Q: How does a helical binder grip a surface that mixes positively charged arginines with aromatic rings and exposed loop backbone? That is the problem posed by Doc toxin, the death on curing protein from Xanthomonadales.

The target sequence is: MKIRYTRSAQQDLRDLLHYGLAHWPGTAVAFVTQLRARLESTLTQHPRAGRKGREKGTREFVLAGTRHIVVYLPPSESNPDVIVVRVLHGAQQWPEQTEEA

The starting 91-residue minibinder is: MTLEERIARAERQVERHYRRGLRGALAADNEIPAGIDRLRRETAGILSEDEQDERAARLVERVVGKHERPVMRALRRSRAYDREVTRLRAQ

A model of the two together, with the target as the first chain:
Amino acid sequence: MKIRYTRSAQQDLRDLLHYGLAHWPGTAVAFVTQLRARLESTLTQHPRAGRKGREKGTREFVLAGTRHIVVYLPPSESNPDVIVVRVLHGAQQWPEQTEEA
Amino acid sequence: MTLEERIARAERQVERHYRRGLRGALAADNEIPAGIDRLRRETAGILSEDEQDERAARLVERVVGKHERPVMRALRRSRAYDREVTRLRAQ
């Protein structure tokens, strides 16, 4: 089982990196690298750990302590890989409505 | 203290608080798989797969909530020192 990323998920990670470089330049690269390693480790061990997602077929989980939401497609009979669809940033990005911290 | 010494001190604080935050986040990451494995073993043959998944989701939410504030506090502190480094370097 491998972890793959859609173009949207890749863009989410690039946006996070650009945000971090602007606001947190000393550790931005390390933070994003660790975020990827953490989500991949979780999904490899328990691809069903997320709740059923808002989009059909997806699941979602929050990376502990950071409020990043990983939206993904779990393995299926036709595709043994996990596909990360989005990596959303807290309440501002998902859901866009009022979400209290 | 010289400007360079002030910058170096602030940079050490960036790293210190970042590592504290990361350590807490990794601890939470480790609690989740272990907790799910235990839950499934304890409920095998007792709860349906859907019931097990629902309980696992609640466990994940509890672990995330437990670690949220300490990790966020450490990362915010690291970020604040990083902004201080930027300000000092602009002088």

A: It has to match charge, shape and hydrogen bonding together. All structures and outcomes here are predictions, with no binding measurements behind them. Each step swaps binder residues in the reference, the best design so far, which is initially the starting sequence.

Q: Binder Asp82 touches target Trp24 and Pro25 and hydrogen-bonds to the Gly26 backbone. What would you expect from aspartate 82 to asparagine?

A: Expect weaker binding, so the reference stays. Asn82 keeps target Trp24, loses Pro25 and bonds to the His23 backbone instead. Exchanging an acceptor oxygen for a donor group probably spoils the fit to this loop.

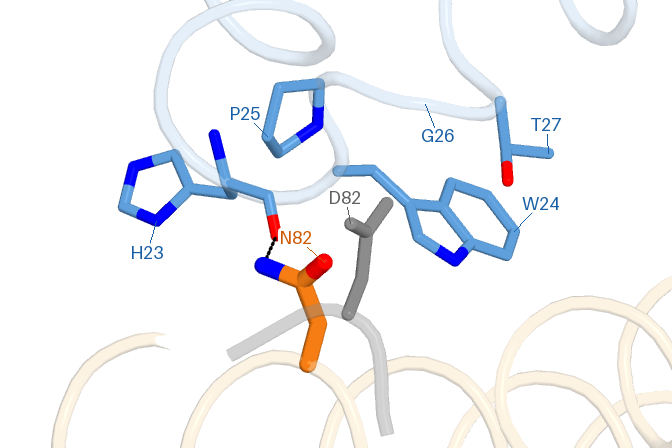
Aspartate 82 to asparagine near target His23 through Thr27, with the old side chain gray, the new one orange and target residues blue. In every panel, a dashed line is a polar contact in that particular model; only those that persist from model to model count as bonds in the text.

Q: Binder Leu22 rests on target Gln34. Does leucine 22 to glycine bind better or worse than the reference?

A: Neither; predicted binding is about the same, and the swap is dropped. Gly22 has no steady contact and binder Leu26 leaves target Arg38, but binder Tyr18 gains hydrogen bonds to target Gln34 and the Phe31 backbone, which may compensate.

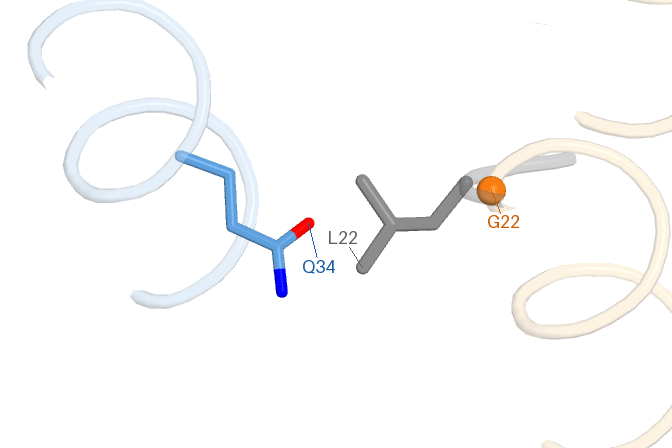
Leucine 22 to glycine beside target Gln34.

Q: Binder Ala28 only grazes target Ala64. Pick the word for binding after alanine 28 to histidine: stronger or weaker?

A: Weaker, by a large predicted margin. His28 settles against target Ala64, and binder Ala25 meets target Arg38. These added contacts don't explain the loss.

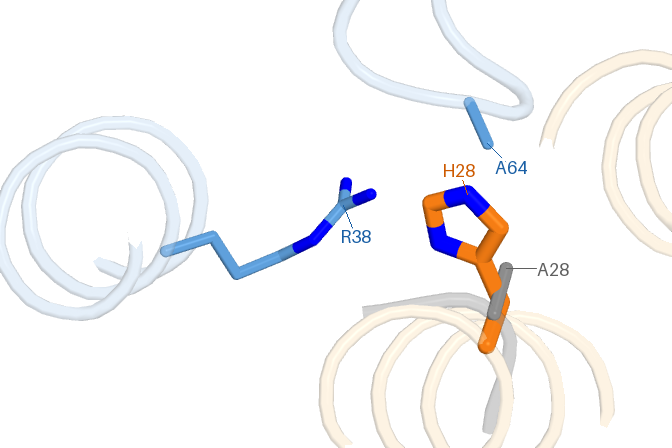
Alanine 28 to histidine near target Arg38 and Ala64.

Q: Take leucine 22 to isoleucine, glutamate 68 to asparagine and arginine 79 to proline. The old residues meet target Gln34, Arg67 (by a salt bridge) and Trp24, respectively. Would this compromise the hold?

A: Unlikely; the modelled hold is about the same, and the reference stays. Ile22 and Pro79 keep their partners, while Asn68 trades the bridge for a hydrogen bond to the target's Gly65 backbone. That may offset losses elsewhere: binder Asp29 stops packing against target Arg38, and binder Asp37 loses its bond to target His46.

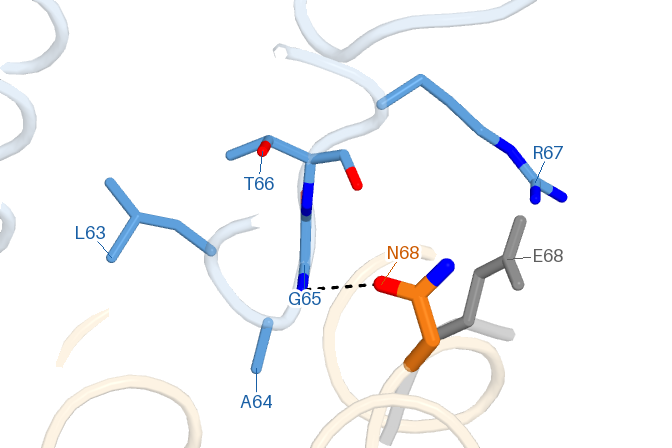
Glutamate 68 to asparagine beside target Leu63 through Arg67.

Q: Binder Tyr18 lies against target Thr27, Ala30 and Phe31, bonding to the Ala30 backbone. Binder Ser78 skims target Thr27, and binder Arg79 touches target Trp24. Is combining tyrosine 18 to phenylalanine, serine 78 to valine and arginine 79 to glutamine likely to be harmful?

A: Yes, it is predicted to be very harmful. Phe18 keeps the ring contacts without the hydrogen bond, and Val78 and Gln79 both touch target Trp24. No single swap can be blamed.

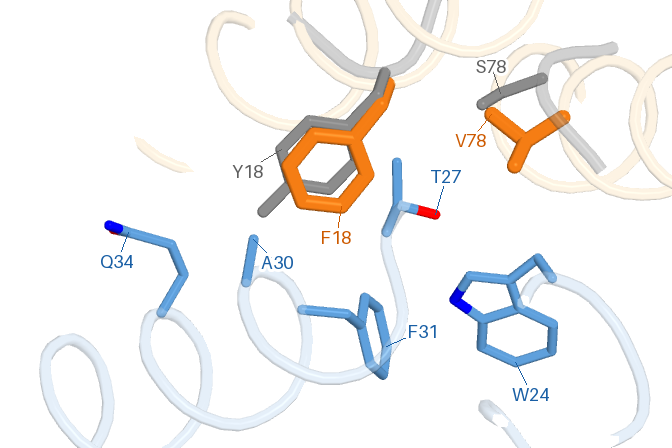
Tyrosine 18 to phenylalanine and serine 78 to valine near target Trp24, Thr27, Ala30 and Phe31.

Q: What would you expect from aspartate 53 to leucine, glutamate 68 to alanine and arginine 79 to lysine? The two acids form salt bridges with target Arg48 and Arg67, and the arginine leans on target Trp24.

A: Expect much weaker binding. No reliable bound arrangement emerges, so the new contacts are unknown. Removing two partners for target arginines at once is a plausible cause.

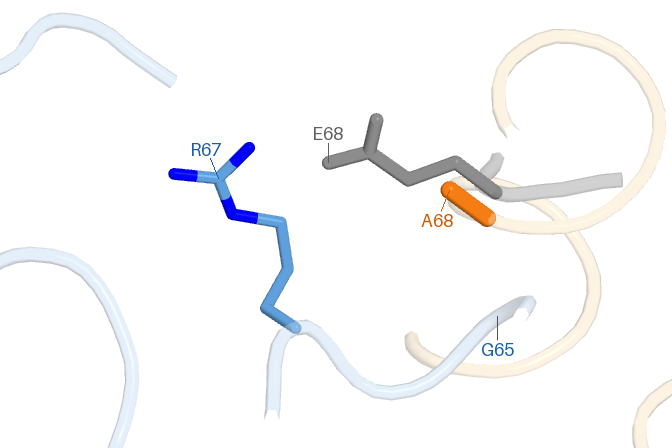
Glutamate 68 to alanine, overlaid on the earlier design's pose, near target Gly65 and Arg67.

Q: Binder Asp29 and Glu68 pair with target Arg38 and Arg67. Does aspartate 29 to glycine with glutamate 68 to glutamine bind better or worse?

A: Worse; predicted binding drops sharply, and the binder cannot be placed with confidence. Again two acids disappear, and glycine may also loosen the first helix.

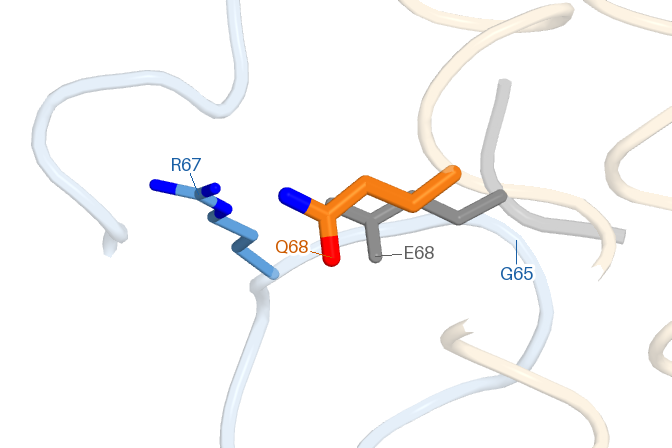
Glutamate 68 to glutamine near target Gly65 and Arg67.

Q: Binder Val71, in the second helix, touches target Gly65. Is binding stronger or weaker with valine 71 to isoleucine?

A: Stronger, as modelled, and this becomes the reference. Ile71 covers target Ala64 as well as Gly65, and binder Glu68 now also lies against that glycine. The extra carbon probably fills space beside a loop whose small residues allow a close approach.

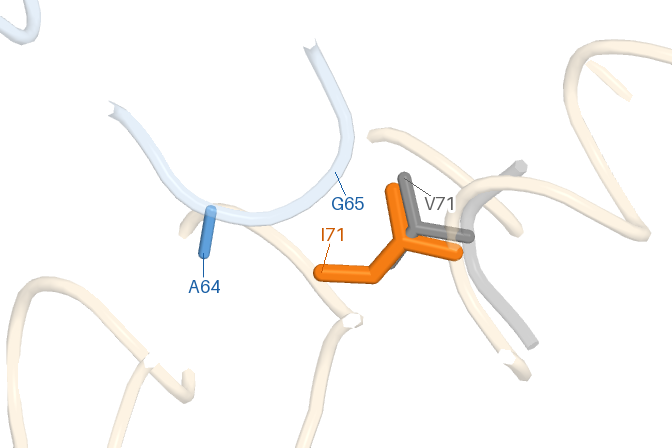
Valine 71 to isoleucine beside target Ala64 and Gly65.

Q: Would leucine 22 to lysine, at the contact with target Gln34, compromise the hold?

A: Yes, the predicted hold weakens. Lys22 still touches target Gln34, while binder Leu26 loses target Arg38. Glycine at this position causes that same loss without a penalty, so added positive charge near an arginine-rich surface is a likelier reason.

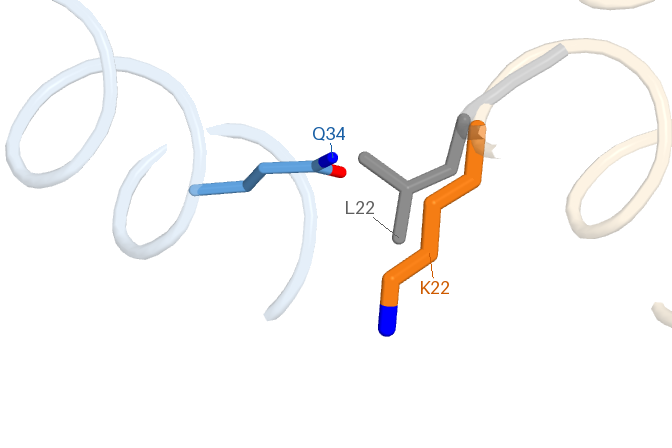
Leucine 22 to lysine beside target Gln34.

Q: Binder Asp29 bridges to target Arg38, and binder Met72 touches target Gly65 and Arg67. Is aspartate 29 to glutamine with methionine 72 to leucine likely to be harmful?

A: Yes, severely so in the prediction, which gives no trustworthy complex. Both variants lacking Asp29 fare badly, suggesting that its charge matters, though neither changes it alone.

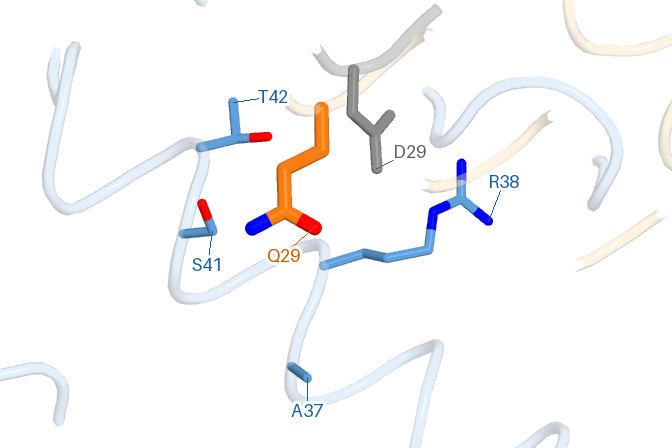
Aspartate 29 to glutamine, overlaid on the earlier design's pose, near target Ala37, Arg38, Ser41 and Thr42.

Q: What would you expect from tyrosine 18 to tryptophan, leucine 26 to valine and alanine 57 to glycine? The tyrosine sits on target Thr27, Ala30 and Phe31, the leucine on Arg38 and the alanine on Arg51.

A: Expect far weaker binding. Trp18 adds target Gln34 but loses the Ala30 backbone bond, Val26 has no steady contact, and Gly57 scarcely reaches target Arg51. These losses may outweigh a new salt bridge from binder Asp53 to target Arg59.

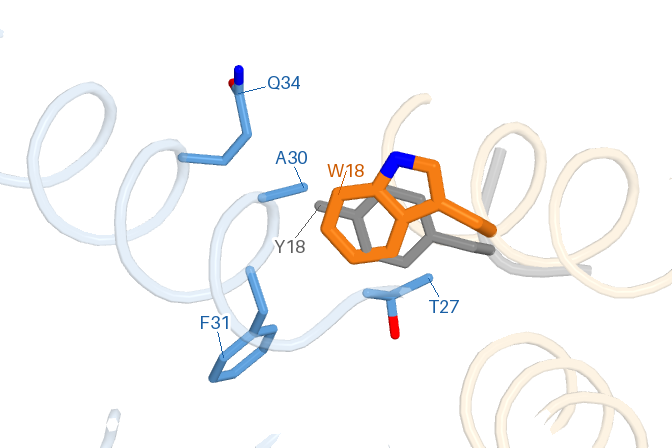
Tyrosine 18 to tryptophan near target Thr27, Ala30, Phe31 and Gln34.

Q: Binder Glu61 bridges to target Arg51, and binder Arg79 rests on target Trp24. If I'm considering glutamate 61 to aspartate with arginine 79 to leucine, does that bind better or worse?

A: Far worse, by prediction. Asp61 keeps the bridge, Leu79 adds target Thr27 and Pro95, and binder Met72 and Arg76 reach target Pro95 and Gln97. Binder Glu68 stops packing against target Gly65, but the contacts don't account for so large a drop.

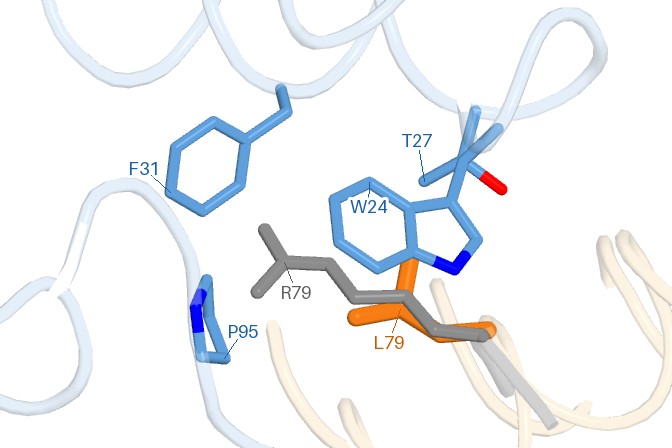
Arginine 79 to leucine near target Trp24, Thr27, Phe31 and Pro95.

Q: Binder Val14 brushes target Thr27, and binder Ala57 touches target Arg51. Is binding stronger or weaker with valine 14 to serine plus alanine 57 to tryptophan?

A: Much weaker, as computed. Both positions keep their partners. Binder Asp53 and Asp82 gain polar contacts with target Arg59 and Thr27, while binder Glu68 loses its packing against target Gly65. Tryptophan may be too bulky here, but the cause is unclear.

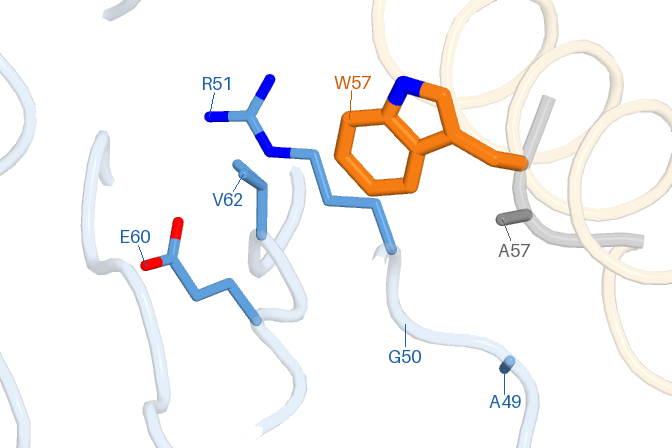
Alanine 57 to tryptophan near target Ala49, Gly50, Arg51 and Val62.

Q: In the reference, binder Glu68 touches target Gly65 and bonds to its backbone. Would glutamate 68 to lysine compromise the hold?

A: Unlikely; the predicted hold stays about the same, and the swap is not kept. Lys68 gives up those contacts and sits near the like charge of target Arg67. Such tolerance suggests that a negative charge is dispensable at this position.

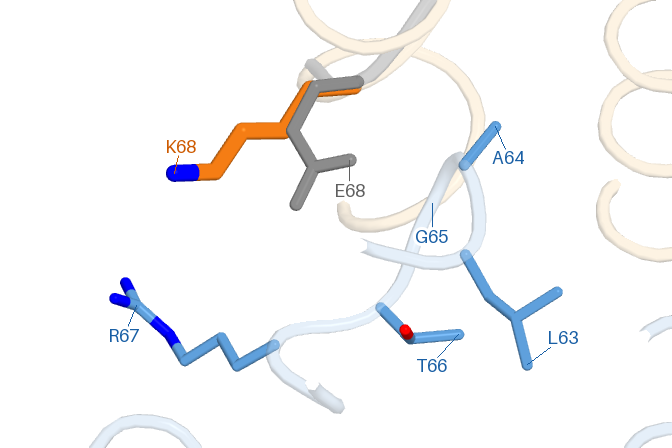
Glutamate 68 to lysine beside target Leu63 through Arg67.

Q: Is alanine 57 to arginine with glutamate 68 to aspartate likely to be harmful? The old residues contact target Arg51 and Gly65, respectively.

A: Yes, a large loss is predicted, with no dependable placement of the binder. Arg57 would bring bulk and positive charge to target Arg51, and Asp68 may be too short for the loop. Every replacement of Ala57 accompanies a large loss, though always alongside other swaps.

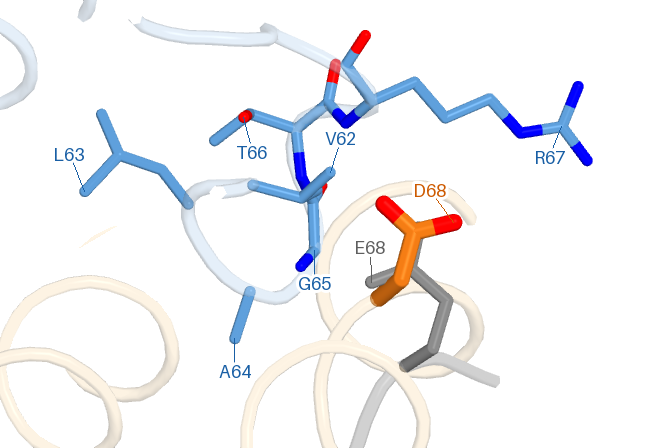
Glutamate 68 to aspartate, overlaid on the earlier design's pose, beside target Val62 through Arg67.

Q: What would you expect from glutamate 61 to glutamine, given that glutamate's salt bridge with target Arg51?

A: Expect roughly unchanged binding, so the reference stays. Gln61 makes only glancing contact with target Arg51, which suggests that this particular bridge contributes little.

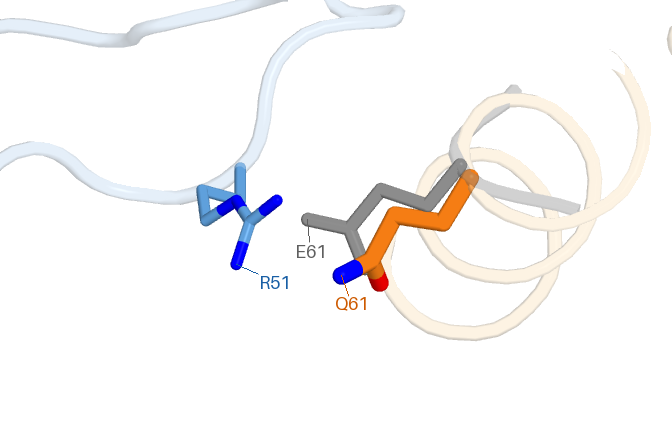
Glutamate 61 to glutamine beside target Arg51.

Q: Binder Glu68 bonds to the target's Gly65 backbone, while binder Arg76 has no lasting contact. Does glutamate 68 to glutamine with arginine 76 to glutamate bind better or worse?

A: Better; predicted binding improves, and both swaps join Ile71 in the reference. Gln68 bonds to the backbone of target Gly65 and Thr66, and Glu76 forms a salt bridge with target Arg67. The pair may divide the work, with an amide for the backbone and an acid for the charge, but their shares are not separated.

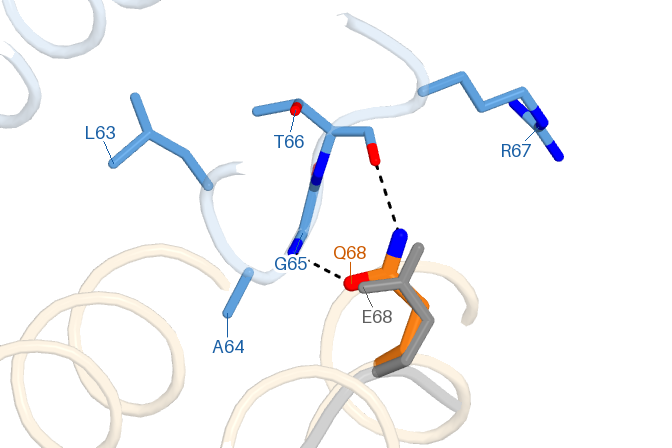
Glutamate 68 to glutamine beside target Leu63 through Arg67.

Q: Binder Tyr18 now touches target Thr27 and Ala30, bonding to the latter's backbone. Binder Pro33 touches target Gln45 and His46, and binder Glu61 bridges to target Arg51. With tyrosine 18 to phenylalanine, proline 33 to isoleucine and glutamate 61 to tyrosine, is binding stronger or weaker?

A: Stronger in the prediction, and all three are kept. Phe18 loses the hydrogen bond but adds target Phe31. Ile33 adds target Thr42 and a backbone hydrogen bond to His46, and Tyr61 lies against target Arg51 and Val62. Binder Val60 and Leu75 also reach target Phe61 and Gly65, although binder Arg79 nears the like charge of target Arg67. Broader packing probably explains the gain. Phe18 also appears in a much poorer variant, so it earns no credit alone.

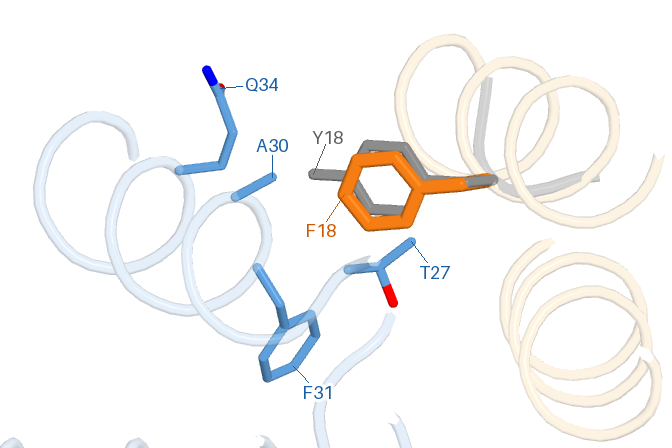
Tyrosine 18 to phenylalanine near target Thr27, Ala30, Phe31 and Gln34.

Q: Which design comes out best overall?

A: The binder carrying Phe18, Ile33, Tyr61, Gln68, Ile71 and Glu76. It is predicted to bind far better than the start, with a confidently modelled interface.

Its sequence is: MTLEERIARAERQVERHFRRGLRGALAADNEIIAGIDRLRRETAGILSEDEQDERAARLVYRVVGKHQRPIMRALERSRAYDREVTRLRAQ

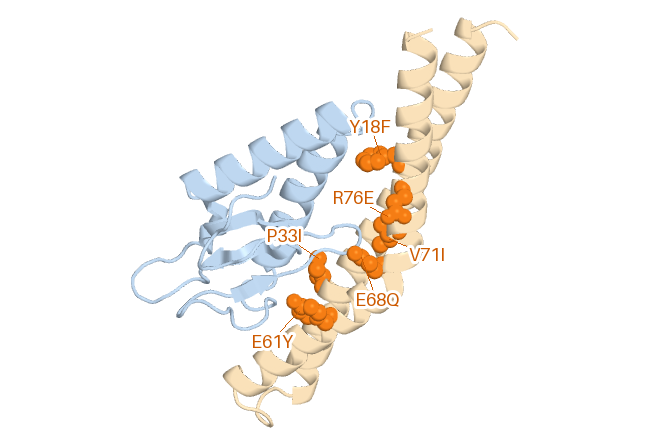
The whole final complex, with the target pale blue, the binder pale orange and side chains that differ from the start as orange spheres.

Q: What does this target want from a binder?

A: The predictions favor acids at binder positions 29, 53 and 76, facing target Arg38, Arg48 and Arg67, and an aspartate at 82 for the target loop from Trp24 to Gly26.

Along the first helix, they favor an aromatic ring at 18 against target Thr27, Ala30 and Phe31, leucine at 26 against target Arg38, and isoleucines at 33 and 36 around target His46. Along the second, they favor tyrosine at 61 over target Arg51, nonpolar side chains at 60, 64, 71, 72 and 75 along target Phe61 to Gly65, and glutamine at the fairly tolerant position 68 for backbone hydrogen bonds. Only isoleucine at 71 shows its benefit as a lone swap.

They disfavor asparagine at binder position 82, histidine at 28 and lysine at 22. Less certainly, because the evidence comes from combined swaps, they disfavor removing the acids at 29 and 53 or replacing the small alanine at 57. Extra contacts alone are a poor guide, since several variants gain them while predicted binding falls.